The binder covers a patch of the citrinin biosynthesis oxidoreductase CtnB from Colletotrichum, where a helix bearing nonpolar and positively charged side chains runs beside surface loops.

Target sequence: MVKPKILCLHGAGSNAAIFRVQLRRFTKALDDRFDFVFPNAPFECGIGPGMHPTFAGSGPFYRWQCEESNSEHLGLTAEDINRERETVRNHLGNLLKQVSDAPYVGIVAFSQGCGIATGLLLDQHELGRYWGQCLTFQFAWLVCSTYPPLTLLTSPKEHSAIHDQTVGIPSLHLVGTKDPYNGQSRKMYENFWKGPKTKYMEFEGSHHVPTTQADVDRVLGFLSQMTQSVVIM

Starting minibinder, 82 residues: MDSDALRRFAEQMADLIRNGASMEEIRSAAEFYLEQSDDLEEFLDESLDMMRDVFEEIGDEEDYQEAELMLAFVFQQYAERQ

Predicted structure:
């Protein structure tokens, strides 16, 4: 049987190859059960400020769409932002349509990628209609999330994320105690994820995937438990 | 690879990383050994274990975790090109 897939969304100013190595100890522990899929985001950009300097030569680096509040500094109009949303929507739609023999059952995301993951799942019914298929995600792992959710919708329905809905699937939310975005991560969790099937977890660190063996073991313990209920259709 | 060769490789990688070598310099130094390996995952695991011992012996245990990511990235890039 072909293993079900986990979508892995890197942060701004990173790329798929870097994110894959950052997650290696987690994916290695779970690779007998899941295939991890690491797409690059569609827009080239400079290296992210929290990226270790040794990766400076490991470009190209990519980002998901700009949030509208930052577009003026970058010279982007509201129309440019909607074009970026459409590009990301089509990019992910093409990836997700390739699941005829192995469904996507989970999503892992870091930083800006968490905004995309949250927006995707909050709008999953509308996006499913747009793509002509139902989304099948059963769990999520969000690491060092930024705020707010990043919608892939370009219509007036962009208010779906403010309809006081939560995502409603099992999830792990991981935040560094010294992360400048700690408050944003808490706000994302409390506004859009918090529920009986979720876990909010802190580690001693900043804006990065945890690296100590103790933290890796603690996270793996919960990931293993959270994923035990995954159903293969 | 025998244990002495593995140790020398791990020491070479540790020295490069501690001296601020670029990812390309690390990749170039590792390439000959990567080409000889029958099992890249086993080679990586053994190399990382040996390199951890090296960092412990020189008192730089806190810097090992960055070194792990750098070496793992070099192995990953090589494996993906195969």
């Amino acid at each position: 049987m072909v293993k079900p897939k986990i979508l892995c969304l890197h942060g701004a100013g990173s790329n798929a190859a870097i994110f894959r190595v950052q997650l290696r100890r987690f994916t290695k522990a779970l690779d007998d059960r899941f295939d991890f899929v690491f797409p690059n985001a569609p827009f080239e950009c400079g290296i992210g400020p929290g990226m270790h300097p040794t990766f400076a030569g490991s470009g190209p680096f990519y980002r998901w769409q700009c949030e509208e509040s930052n577009s003026e500094h970058l010279g982007l109009t509201a129309e440019d932002i909607n074009r970026e949303r459409e590009t990301v929507r089509n990019h992910l739609g093409n990836l997700l349509k390739q699941v005829s023999d192995a469904p996507y059952v989970g999503i892992v995301a870091f930083s800006q990628g968490c905004g995309i993951a949250t927006g995707l799942l909050l709008d999953q019914h509308e996006l499913g209609r747009y793509w002509g298929q139902c989304l099948t995600f059963q769990f999520a792992w969000l690491v060092c999330s930024t705020y707010p959710p990043l919608t892939l919708l370009t219509s007036p329905k962009e208010h779906s994320a403010i309809h006081d809905q939560t995502v409603g699937i099992p999830s792990l939310h991981l935040v560094g105690t010294k992360d400048p975005y700690n408050g944003q991560s808490r706000k994302m969790y409390e506004n859009f994820w918090k529920g009986p099937k979720t876990k909010y977890m802190e580690f001693e660190g900043s804006h990065h995937v945890p690296t100590t063996q103790a933290d890796v073991d603690r996270v793996l313990g919960f990931l293993s438990q959270m994923t035990q209920s995954v159903v293969i259709m | 690879m025998d244990s002495d060769a593995l140790r020398r490789f791990a020491e070479q990688m540790a020295d490069l990383i501690r001296n601020g070598a670029s990812m390309e310099e690390i990749r170039s130094a590792a390439e000959f050994y990567l080409e000889q390996s029958d099992d890249l995952e086993e080679f990586l695991d053994e190399s990382l274990d040996m390199m951890r011992d090296v960092f412990e012996e020189i008192g730089d245990e806190e810097d090992y975790q960055e070194a792990e990511l750098m070496l793992a990235f070099v192995f990953q890039q090589y494996a993906e090109r195969q």

The target's helix presents Ala17, Ile18 and Val21 alongside Arg24, Arg25 and Lys28, while its loops supply Thr54, Phe55, Ser58, His208 and Thr211. All structures and effects on binding here are computed predictions, not measurements. Each candidate is made from the working design, the best so far, and compared with it. Residues belong to the binder unless assigned to the target.

How does Glu68Asp stack up against the starting design on predicted binding?

Result: Far ahead of it. Both acids, on helix 4, form salt bridges with the target's Arg24 and Arg25, so the shorter aspartate probably offers better spacing. Elsewhere, Glu41 replaces Asp45 as the partner of target Lys28, and Glu66 moves its hydrogen bond from target His52 to Thr54. The swap joins the working design.

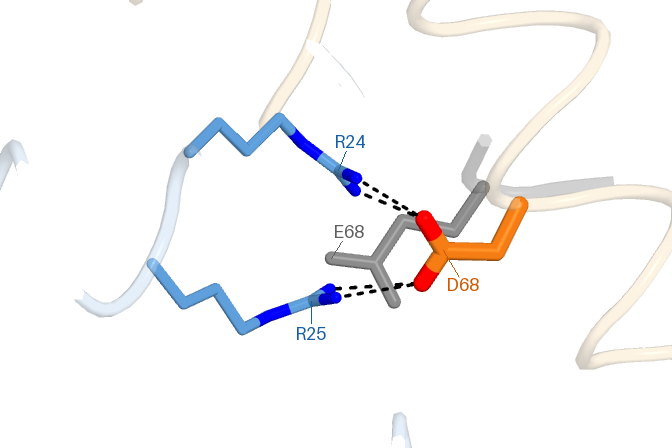
Glu68Asp beside target Arg24 and Arg25, with the old side chain gray, the new one orange and target residues blue. Only one of the repeated predictions is pictured each time, with dashes for its possible hydrogen bonds; the text goes by what most predictions agree on, which may be fewer bonds.

Assume Glu66Leu is introduced. Is binding predicted to drop?

Result: Yes, sharply. Leucine at this helix 4 position still rests against target Thr54 but cannot make glutamate's hydrogen bond to it, which likely explains the loss. Glu66 stays.

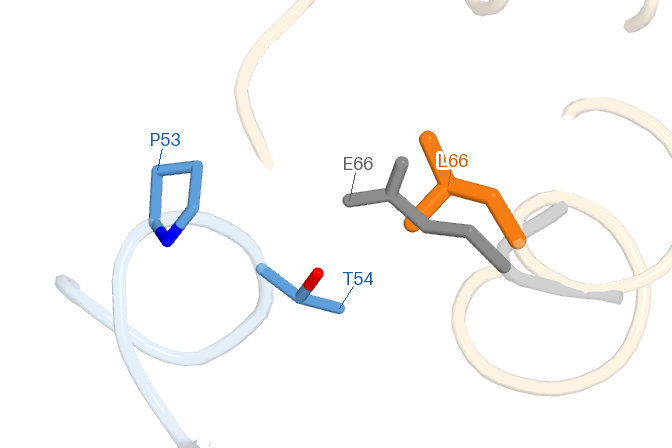
Glu66Leu beside target Pro53 and Thr54.

Does Met23Gln + Met70Ser improve complementarity with the target?

Result: No, predicted binding is much worse. The methionines, on helices 2 and 4, only graze the target's Thr54 loop, as do their polar replacements, and Glu66 loses its hydrogen bond there. This area may prefer nonpolar side chains, but neither swap can be blamed individually. Both are dropped.

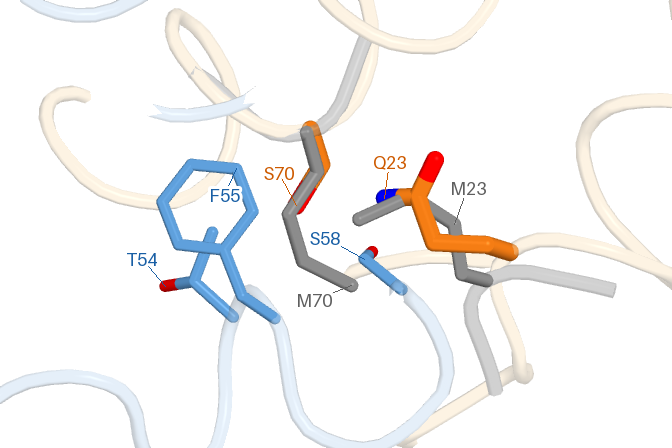
Met23Gln + Met70Ser beside target Thr54, Phe55 and Ser58.

Should we expect Leu44Ile to leave binding intact, or change it?

Result: Expect a large change for the worse. Leu44, on helix 3, brushes target Arg24, whereas isoleucine makes no lasting contact. Target Lys28 switches from Glu41 back to Asp45, and Glu66 loses its hydrogen bond, suggesting that branching near the backbone disturbs how the helices sit. Leu44 stays.

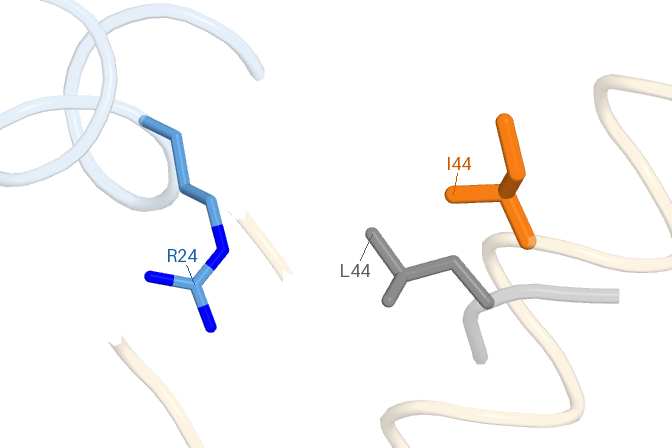
Leu44Ile beside target Arg24.

How does Leu6Ile rate as a change to binding?

Result: Neutral, by prediction. Neither side chain at this helix 1 position keeps contact with the target, and the working design is unchanged.

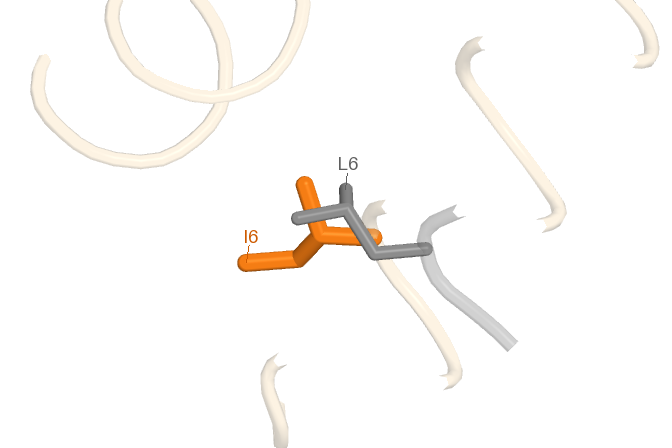
Leu6Ile, with no target residue close enough to draw.

How does Glu41Lys + Phe73Trp compare with the working design on predicted binding?

Result: Roughly level. Reversing the charge at position 41, on helix 3, removes its salt bridge to target Lys28, but Asp45 steps in. On helix 4, tryptophan keeps most of phenylalanine's contacts, losing target Val21 and adding a hydrogen bond to target Ser58. Glu66 and Gln76 lose hydrogen bonds, so gains and losses may cancel. Neither swap is kept.

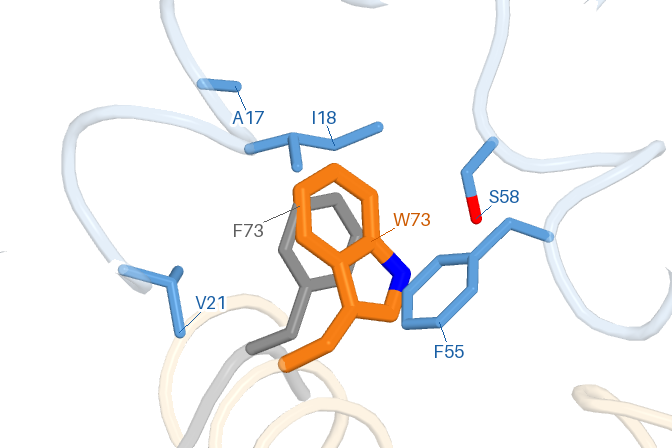
Phe73Trp among target Ala17, Ile18, Val21, Phe55 and Ser58.

Suppose Ala72Tyr is introduced. Is binding predicted to drop?

Result: Yes, steeply. Ala72, on helix 4, sits against target Arg24, where a large ring may not fit. This candidate cannot be placed reliably on the target, so no contacts confirm that explanation. Ala72 stays.

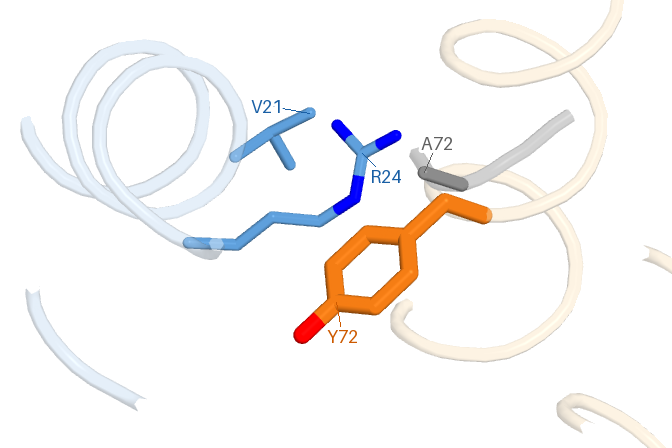
Ala72Tyr beside target Val21 and Arg24.

Does Leu69Phe improve the fit at the interface?

Result: No, modelled binding worsens greatly. Leu69, on helix 4, lies against target Phe55, and phenylalanine also reaches the target's Gln22 and Thr211. Added contacts do not explain a loss, though the rigid ring may crowd the site. Leu69 stays.

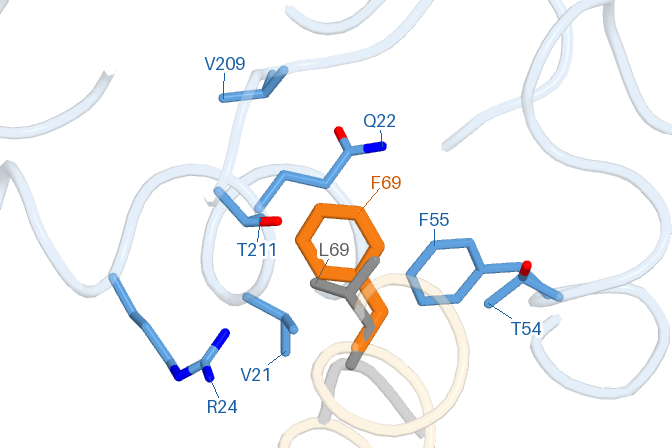
Leu69Phe among target residues including Gln22, Phe55 and Thr211.

Should we expect Glu66Leu + Phe73Tyr to preserve binding, or alter it?

Result: Expect it to worsen. Leu66 again cannot hydrogen bond to target Thr54, tyrosine loses the ring's contact with target Ile18, and Glu80 loses a salt bridge to target Arg20. Glu66Leu is unfavorable alone, making it the likelier cause. The pair is dropped.

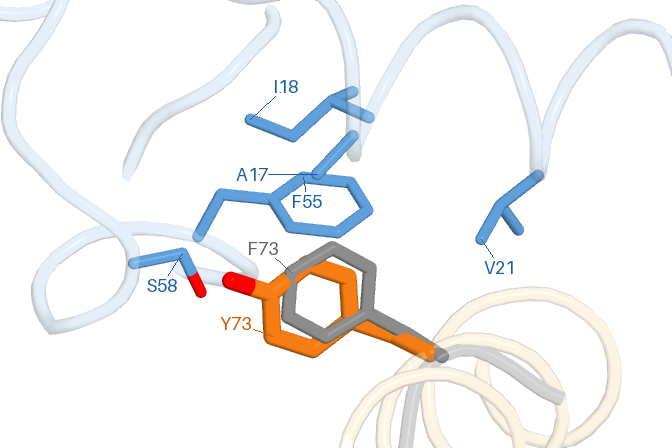
Phe73Tyr among target Ala17, Ile18, Val21, Phe55 and Ser58.

How would you rate Gln76Asn for binding?

Result: Predicted to be harmful. Gln76, on helix 4, hydrogen bonds to the backbone of target Ala17 and touches target Arg20 and Val21. Asparagine, one carbon shorter, keeps only the last contact, apparently for lack of reach. Gln76 stays.

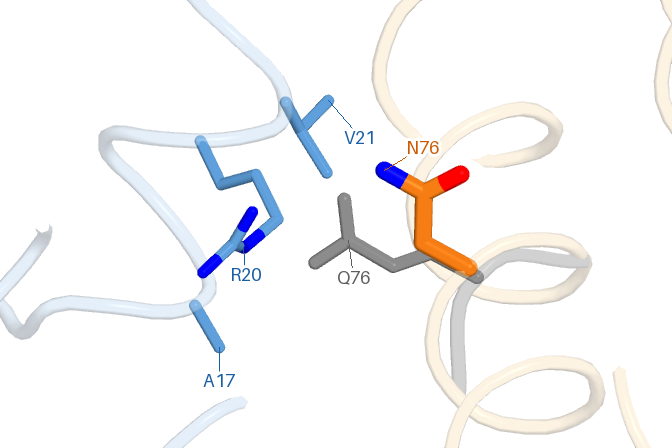
Gln76Asn beside target Ala17, Arg20 and Val21.

How does Ser22Thr + Met70Ala stack up against the working design?

Result: Ahead of it on predicted binding. Thr22, in a loop, grazes target Thr54, where serine has no steady contact. Ala70 settles against target Phe55, replacing methionine's light touch on the neighboring threonine. The binder shifts, and target Thr54 gains Met23 packing and a hydrogen bond from the Ala21 backbone, while Glu66 and Gln76 lose their hydrogen bonds. Alanine may allow a closer approach, but neither swap is tested alone. Both are carried forward.

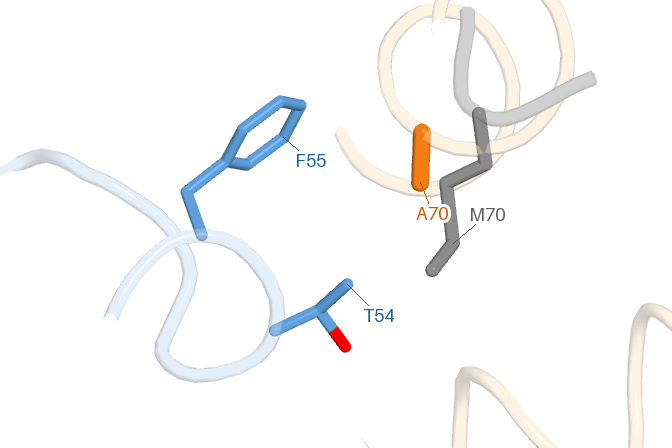
Met70Ala beside target Thr54 and Phe55.

Assume Phe73Tyr is introduced alone. Is binding predicted to drop?

Result: No, it is predicted to stay level. Both rings contact the target's Ala17, Ile18, Phe55 and Ser58, and the added hydroxyl gains no hydrogen bond to the target. Phe73 stays.

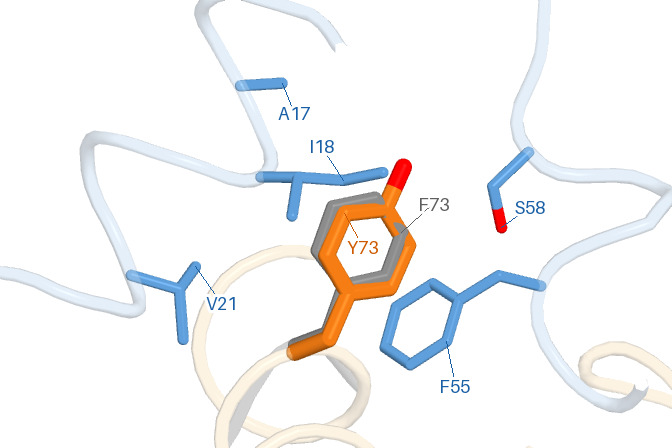
Phe73Tyr beside target Ala17, Ile18, Val21, Phe55 and Ser58.

Does Met23Val improve complementarity with the target?

Result: Yes, predicted binding improves. Valine keeps methionine's packing against target Thr54 and Phe55 and adds a backbone-to-backbone hydrogen bond with that threonine, replacing the bond from Ala21. Glu66 also regains its hydrogen bond there, though Glu62 loses a salt bridge to target Lys178. The compact side chain probably lets the backbones meet. Val23 joins the working design.

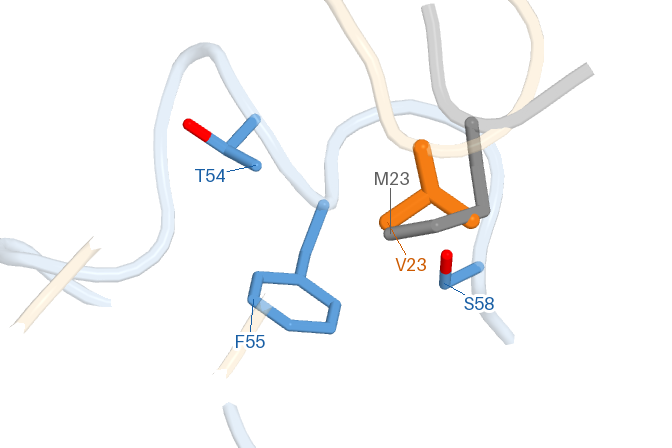
Met23Val beside target Thr54, Phe55 and Ser58.

Should we expect Ala79Lys to leave binding intact, or change it?

Result: Expect it to stay intact. Neither residue at this helix 4 position steadily contacts the target, so the new charge has no partner there. The swap is not kept.

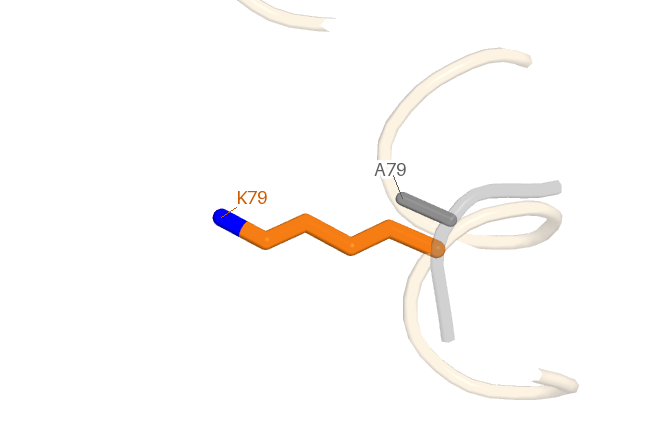
Ala79Lys, with no target residue near enough to show.

How does Asp68Glu rate as a change to binding?

Result: Predicted to be very harmful. Glutamate still pairs with the target's Arg24 and Arg25 but loses aspartate's contact with target Thr211. Hydrogen bonds from Arg52 to target Thr211 and from Glu66 to target Thr54 also go, although Gln76 regains one. This reversal again suggests that length matters even when charge is equal. Asp68 stays.

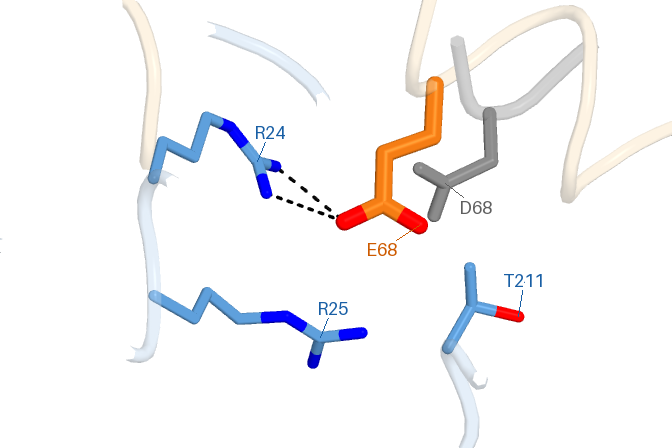
Asp68Glu beside target Arg24, Arg25 and Thr211.

How does Ala70Arg + Ala72Val compare with the working design?

Result: Far behind it on predicted binding. Arg70 presses on target Thr54, which alanine only skims, and Val72 contacts the target's Val21 as well as its Arg24. Val23, however, loses both its packing and its backbone hydrogen bond. Extra bulk from either swap may push helix 2 away from the target. Both alanines stay.

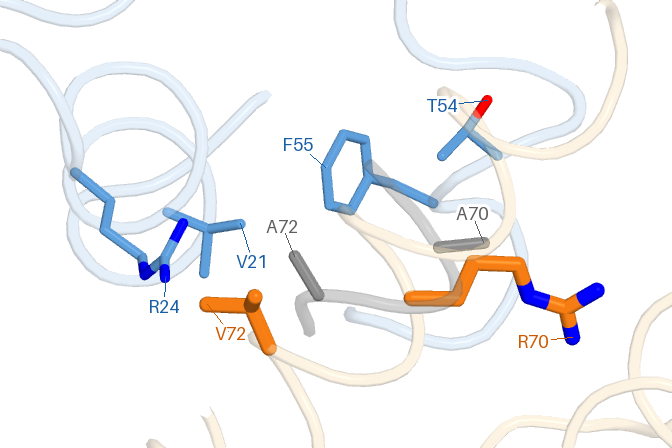
Ala70Arg + Ala72Val beside target Val21, Arg24, Thr54 and Phe55.

Suppose Phe73Tyr + Gln76Glu is introduced. Is binding predicted to drop?

Result: No, it is predicted to hold level. Tyrosine keeps phenylalanine's contacts, and glutamate, similar in length to glutamine, still touches target Val21. Glu62 regains its salt bridge to target Lys178 without clear benefit. Neither swap is kept.

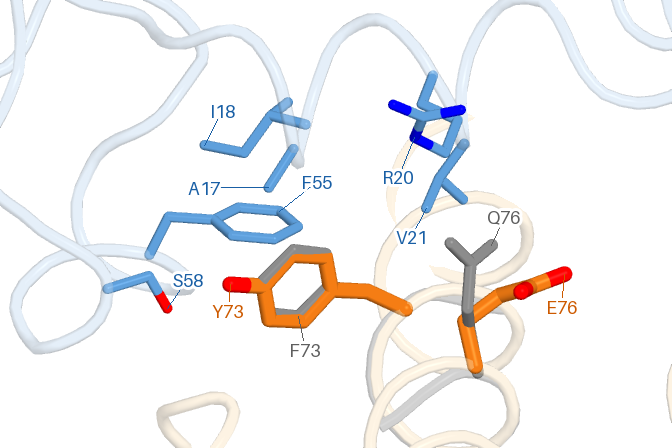
Phe73Tyr + Gln76Glu among target Ala17, Ile18, Arg20, Val21, Phe55 and Ser58.

Does Phe9Leu improve the fit with the target?

Result: No, computed binding is much worse. Neither residue, on helix 1, steadily touches the target, yet Arg52 loses its hydrogen bond to target Thr211 and ends up near the like charge of target Arg25. Glu66 also loses packing against target Thr54. Phe9 may support the interface indirectly through the binder's fold, and it stays.

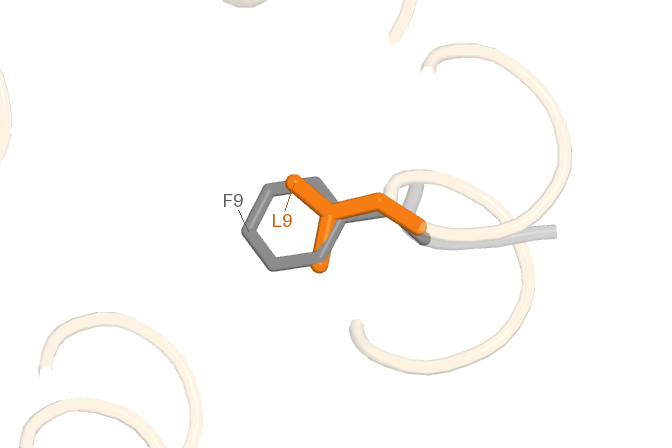
Phe9Leu, with the old binder laid onto the new pose and no target residue close enough to draw.

The best design overall carries Ser22Thr + Met23Val + Glu68Asp + Met70Ala. Its interface is modelled with confidence, and it is predicted to bind far better than the start.

Final sequence: MDSDALRRFAEQMADLIRNGATVEEIRSAAEFYLEQSDDLEEFLDESLDMMRDVFEEIGDEEDYQEADLALAFVFQQYAERQ

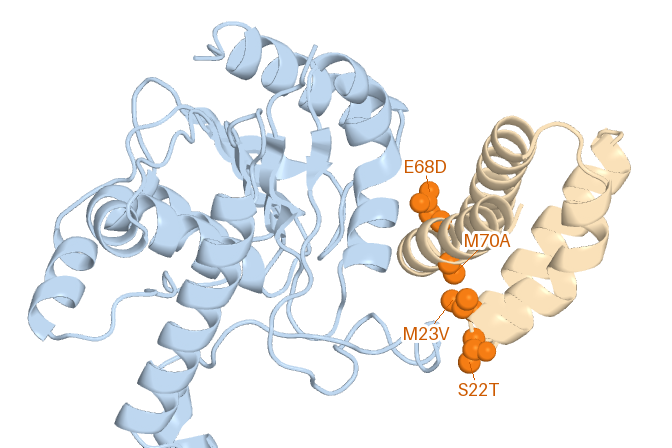
The final complex, with the target pale blue, the binder pale orange and side chains that differ from the start as orange spheres.

The predictions favor an interface carried mainly by helix 4. Position 68 suits the short acid aspartate, facing target Arg24 and Arg25. Leucine at 69 and an aromatic ring at 73 cover the target's nonpolar Ile18, Val21 and Phe55, with phenylalanine and tyrosine doing about equally well at 73. The target's Thr54 loop is best met by compact Val23, hydrogen-bonding Glu66, and Thr22 together with Ala70. Around these, Glu41 pairs with target Lys28, and Arg52 and Gln65 hydrogen bond to target Thr211.

The same predictions argue against extra bulk at 69 or around 70 and 72, a longer acid at 68, leucine at 66, a shorter side chain at 76, and polar residues at 23 and 70 together. They also favor keeping Phe9 and Leu44, where even conservative swaps are costly despite little or no direct contact with the target.